# Minibinder design against the archaeal UPF0310 protein ENG66_05495

The target is the UPF0310 protein ENG66_05495, from Archaea.

Target sequence: MDYWLCVTNQDNWRVVVSRGIWGVSERFRRSIELVKPGDKLVFYLVQEKHEGELVPSRVVGVMSVVSEPFVDKRKIFKPAGSAGEEIFPYRVRVKKELIPKGWVEFKPLVDKLKFIKNKQYWTGALRRAMVKIPKEDYELLVQELKKVS

Starting binder sequence: MNEEDIEFYKELFEKFKRHGYKKEAEALLYYYIFSEYGLSSDEFFSEVAKRIKEALKDKKLKKEFDEGQLEELRNILIDDVSEEELEELLKR

The two are predicted to dock like this:
Amino acid sequence: MDYWLCVTNQDNWRVVVSRGIWGVSERFRRSIELVKPGDKLVFYLVQEKHEGELVPSRVVGVMSVVSEPFVDKRKIFKPAGSAGEEIFPYRVRVKKELIPKGWVEFKPLVDKLKFIKNKQYWTGALRRAMVKIPKEDYELLVQELKKVS
Amino acid sequence: MNEEDIEFYKELFEKFKRHGYKKEAEALLYYYIFSEYGLSSDEFFSEVAKRIKEALKDKKLKKEFDEGQLEELRNILIDDVSEEELEELLKR
């Protein structure tokens, strides 16, 4: 059983929750091809501006993988940026495992997370759609998510 | 953008420039700007990674980088370079 941190935004998190599908672009195909049924996906949302207010980078929930990786070019996700990817055709089906009422701000956890090697410039580790994380980091993130349930 | 991130990237850019890798330094500058403002594509990021990979074959340049800088270079390369090649490329 492997544990993954999945990086997305608020709009596409809504798609993951409503459709039960996580998807990545070609650049991250090799990562999602390693995903298997029973793996756990922890979802991280980038910092965003909502109605002029800054919402910090945050952890929002856990989904369980319930399918093998597959390819689907149907447009269900929203593009990231003006020139960004919009299909995210490399996909897995997921189901809800833990979706709390609140969210957990990410930055205060950085010093405790083993997968973050550069604590001073931690945002560099999160410029990827998917990162495999140690079980200990997964457990920490789950414990924090339960506190905002 | 916070000031700490800007200073980190400035030092990284200057090390490439000082060793004659001005195009690579410029690519890193745009990489930072595009990633911070969401103006990015797979093709652009993969091209930056390829340029950085080739520059890092220069051992004099590679020795300039501290552990935090090597980790950032790893983050830039990890989705575009095989794990085996990446380990060899970043070995001190």

All structures and effects on binding described here are computational predictions, not measurements.

1. The starting binder, which is the current lead, is changed by E71R, and the predicted result is much weaker binding. In helix 5, Glu71 rests against target Lys117; with arginine there, the binder cannot be placed reliably on the target. Repulsion between the two positive side chains is a likely cause.

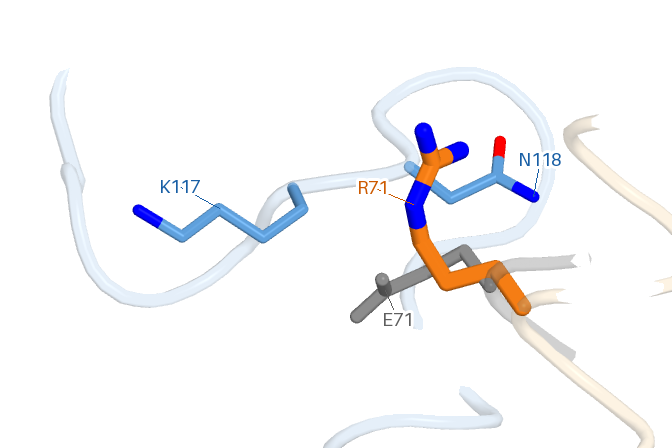
E71R beside target Lys117 and Asn118, with the old side chain in gray, the new one in orange and target residues in blue. The close-ups each come from a single predicted structure, whose polar contacts are dashed; a bond that most other predictions lack is treated as absent in the text.

2. With Y31H, the binder is expected to bind about as tightly as the current lead. Tyr31 in helix 2 lies against target Arg127, whereas histidine makes no lasting contact. Binder Ser35 now meets that arginine, while binder Tyr9 and Asp42 lose hydrogen bonds. The tyrosine at position 31 appears dispensable, but the mutation is not kept.

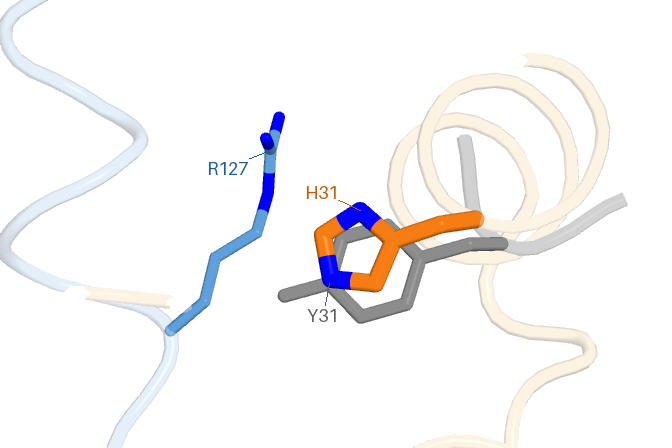
Y31H with target Arg127.

3. The binder is altered by S40A, and its modelled grip stays much as it was. Loop residue Ser40 only grazes target Ala83 and Gly84, and alanine similarly brushes target Glu86. Nearby, binder Asp42 trades hydrogen bonds to target Arg27 and Glu85 for a salt bridge with Arg27, and binder Ser35 hydrogen-bonds to target Arg127. These shifts may cancel out, and the current lead stands.

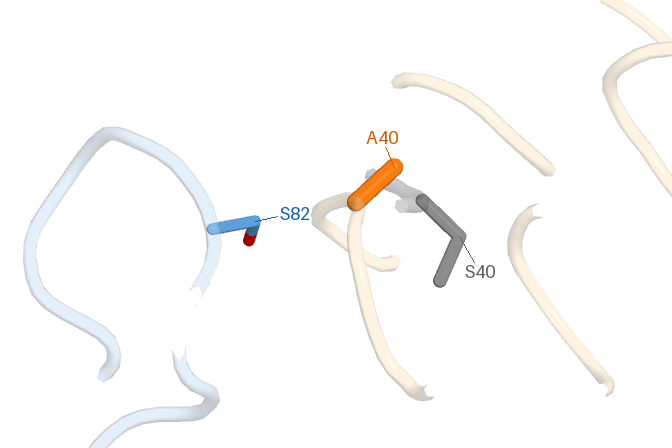
S40A with target Ser82.

4. Should the binder carry E4K, its predicted affinity holds steady. Either side chain at this helix 1 position only skims target Gln120, which probably explains why reversing the charge matters so little. The mutation is not carried forward.

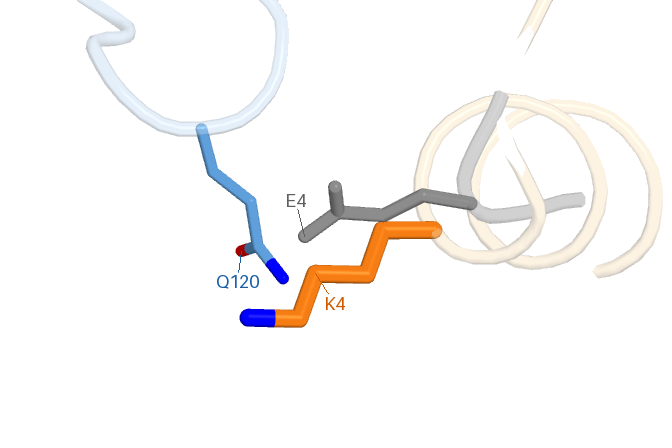
E4K with target Gln120.

5. The mutation E72Y brings a large impairment in computed binding. Glu72 in helix 5 sits against target Tyr121 and forms a salt bridge with target Arg127; the tyrosine design has no dependable bound arrangement. A neutral, bulky ring cannot replace the charge pairing and may also crowd the site.

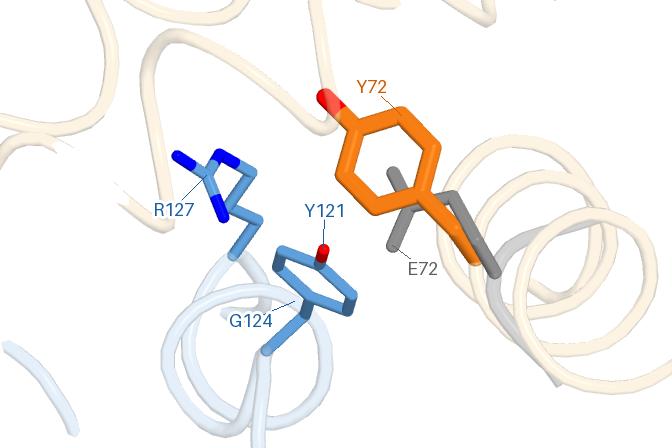
E72Y with target Tyr121, Gly124 and Arg127.

6. With N75H, binding is expected to be about as tight as before. Asn75 in helix 5 hydrogen-bonds to the backbone of target Gly124. Histidine gives up that bond but lies against both Gly124 and Ala125, which may compensate. Binder Asp5 and Tyr9 also lose touch with target Tyr121, at no evident net cost. The current lead keeps asparagine.

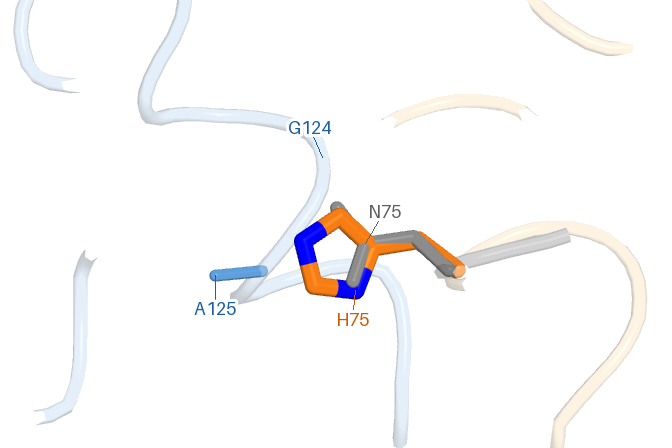
N75H with target Gly124 and Ala125.

7. Altering the binder by E36N leaves its predicted grip essentially unchanged. Glu36 in helix 2 has no consistent partner, while asparagine just reaches target Arg127 and binder Ser35 gains a hydrogen bond to the same residue. These additions seem too minor to help, and the mutation is set aside.

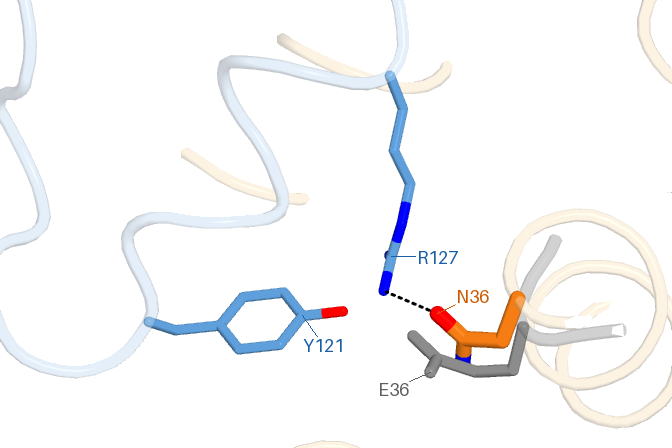
E36N with target Tyr121 and Arg127.

8. If the binder carries D79A, its computed affinity falls. Loop residue Asp79 contacts target Phe28, forms a salt bridge with target Arg128 and hydrogen-bonds through its own backbone to target Arg30. Alanine touches target Arg27 and Phe28 but makes neither polar interaction, and binder Asp42 loses contact with target Glu85. A new hydrogen bond from binder Asn75 to Arg128 apparently cannot make up for the missing charge.

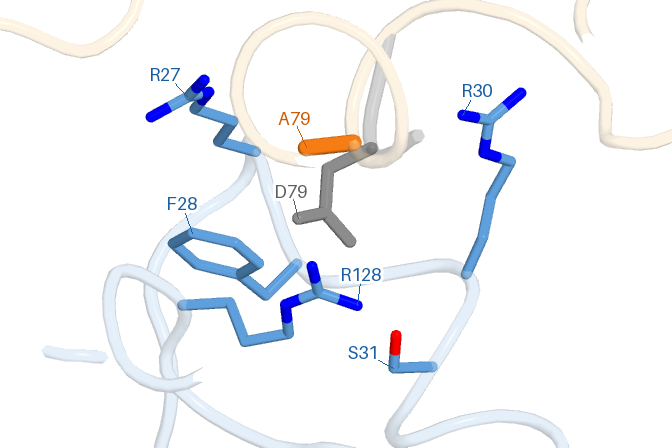
D79A with target Arg27, Phe28, Arg30, Ser31 and Arg128.

9. The binder is changed by D79W, and predicted binding is severely impaired. No convincing complex emerges, so the tryptophan's contacts are unknown. Like alanine, it removes the charge that pairs with target Arg128; its bulk near target Phe28 plausibly accounts for the greater damage. Asp79 stays.

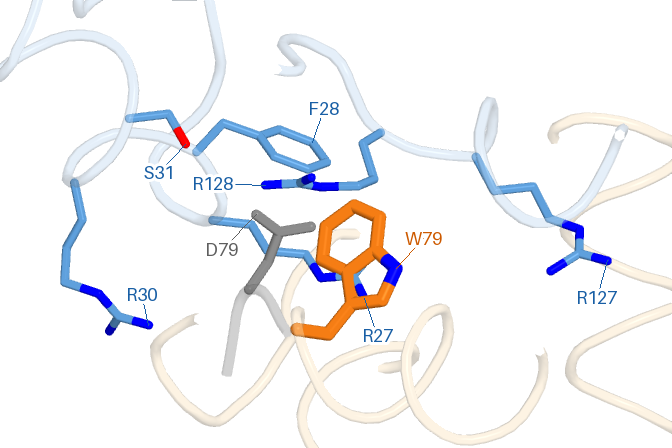
D79W laid onto the earlier design's pose, with target Arg27, Phe28, Arg30, Ser31, Arg127 and Arg128.

10. With F8Y, the binder is expected to bind less tightly than the current lead. Both rings reach target Tyr121 from helix 1, but in the tyrosine design binder Tyr9 and Glu72 lose their contacts with that residue. The added hydroxyl may disturb how the surrounding side chains fit around the target's ring. Phe8 is retained.

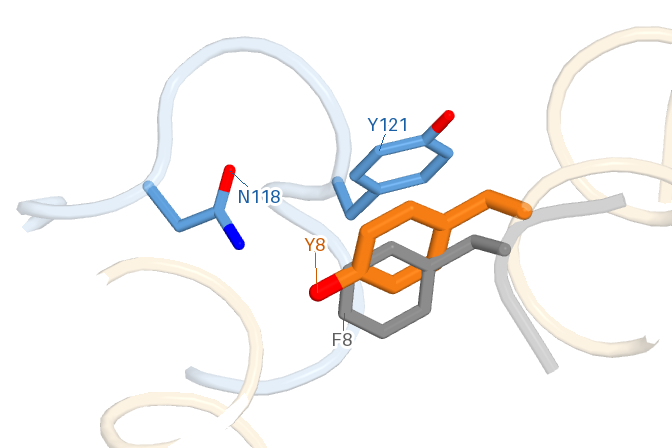
F8Y with target Asn118 and Tyr121.

11. The binder is altered by Y37V, and its modelled grip tightens. Neither residue at this helix 2 position makes a stable target contact. Elsewhere, binder Tyr32 settles against target Tyr121 and binder Glu36 forms a salt bridge with target Arg127, while binder Tyr9 loses its hydrogen bond to Tyr121. The benefit looks indirect, perhaps because the smaller side chain lets helix 2 sit differently. This design becomes the current lead.

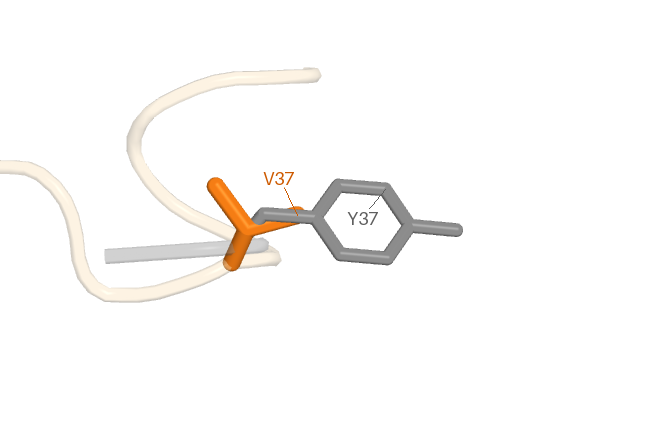
Y37V, with no target residue close enough to be drawn.

12. Should the current lead also carry L39I, its predicted affinity rises. Loop residue Leu39 leans on target Ala83, whereas isoleucine has no persistent target contact, so the contacts do not explain the gain. Branching nearer the backbone might favor a useful loop shape. The current lead is now Y37V/L39I.

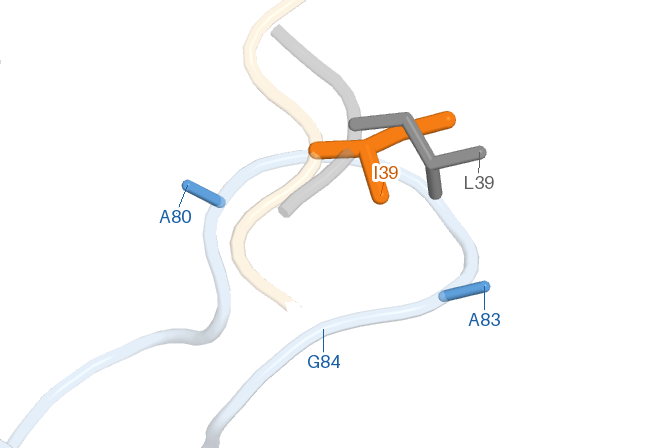
L39I with target Ala80, Ala83 and Gly84.

13. Adding F45A has no net effect on computed binding. Alanine in helix 3 still touches target Arg27, as phenylalanine does, suggesting that the ring is not required. Binder Ser40 and Asp42 lose hydrogen bonds to the target backbone without an apparent penalty. The mutation is not adopted.

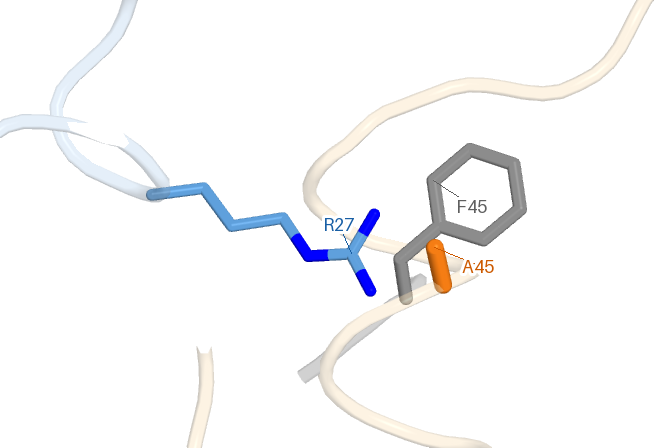
F45A with target Arg27.

14. With Y9V, the binder is expected to bind more tightly. In the current lead, Tyr9 of helix 1 rests on target Tyr121 but no longer hydrogen-bonds to it. Valine preserves that contact, binder Glu71 gains one with target Asn118, and the salt bridge from binder Glu36 to target Arg127 disappears. A compact nonpolar side chain may simply fit better here. Y37V/L39I/Y9V becomes the current lead.

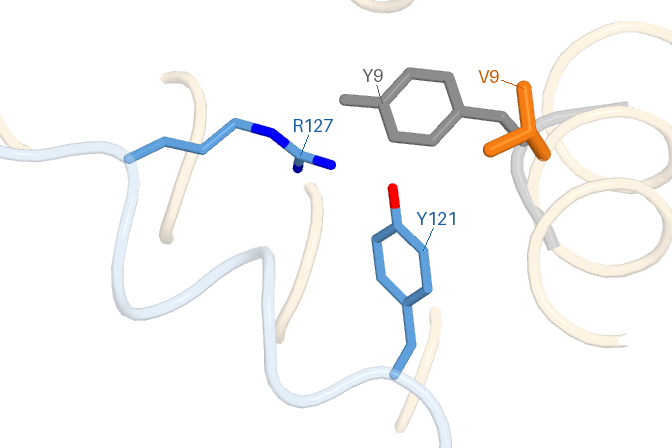
Y9V with target Tyr121 and Arg127.

15. The current lead is altered by N75D, and its predicted grip loosens sharply. Asn75 hydrogen-bonds to the backbone of target Gly124, while the aspartate design finds no reliable placement. Histidine loses that bond harmlessly in the starting binder, so the negative charge is the likelier problem: a carboxylate may be costly to bury against the target backbone. The mutation is dropped.

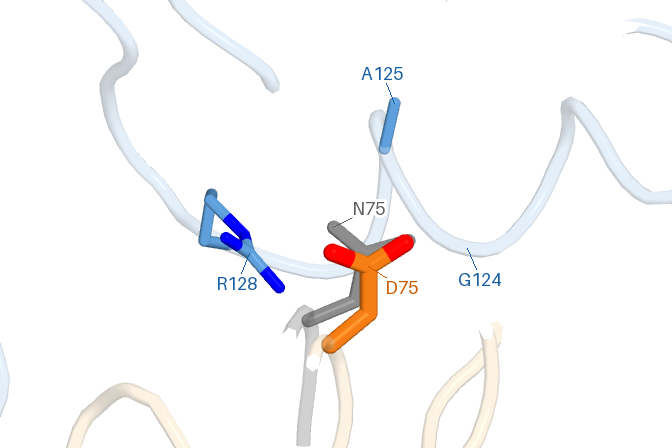
N75D with target Gly124, Ala125 and Arg128.

16. If the binder carries S82E, its computed affinity stays about level. Loop residue Ser82 has no regular target partner, and glutamate only brushes target Arg30, probably too loosely for the opposite charges to help. The current lead is unchanged.

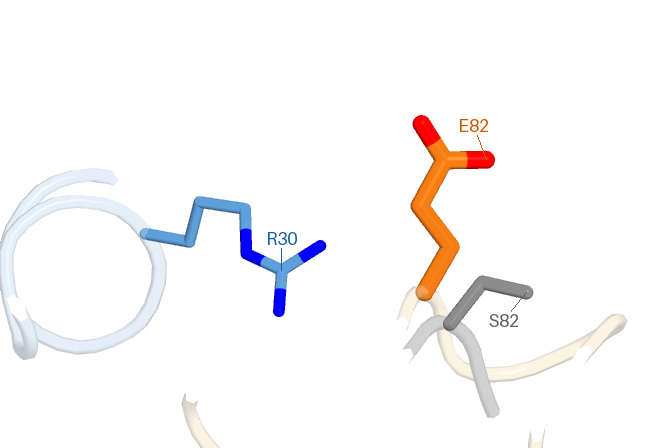
S82E with target Arg30.

The best design overall is Y9V/Y37V/L39I, which has a confidently modelled interface and is predicted to bind far better than the starting binder.

Final binder sequence: MNEEDIEFVKELFEKFKRHGYKKEAEALLYYYIFSEVGISSDEFFSEVAKRIKEALKDKKLKKEFDEGQLEELRNILIDDVSEEELEELLKR

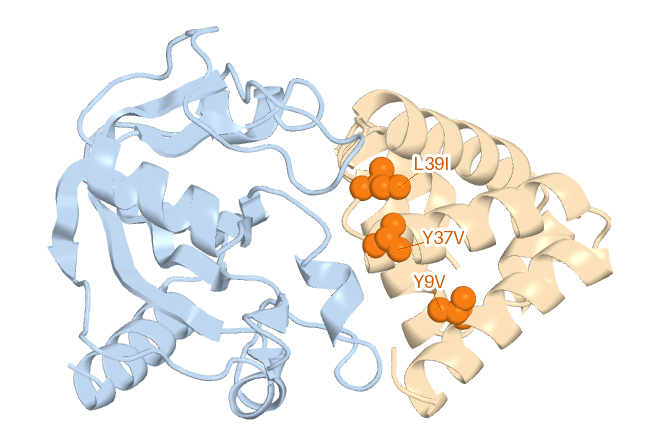
The whole final complex, with the target in pale blue, the binder in pale orange and the side chains of Y9V/Y37V/L39I as orange spheres.

The predictions favor a binder that meets this target's basic residues with well-placed acids: Glu71 against target Lys117, Glu72 paired with target Arg127, and Asp79 paired with target Arg128. Every replacement tried at these positions weakens predicted binding. Binder Asp42 and Asp80 engage target Arg27, although neither is tested by mutation. Position 75, facing target Gly124, accepts asparagine or histidine.

Around target Tyr121, the predictions prefer nonpolar side chains, with phenylalanine at binder position 8 and valine at position 9, alongside binder Asp5 and Tyr32. They also favor valine at 37 and isoleucine at 39, though neither makes steady contact with the target. The aromatic side chains at 31 and 45 seem less important, as does charge at the peripheral positions 4 and 82. The changes to avoid are a positive charge at 71, a bulky aromatic at 72 or 79, loss of the acid at 79, a negative charge at 75 and a hydroxyl on the ring at 8.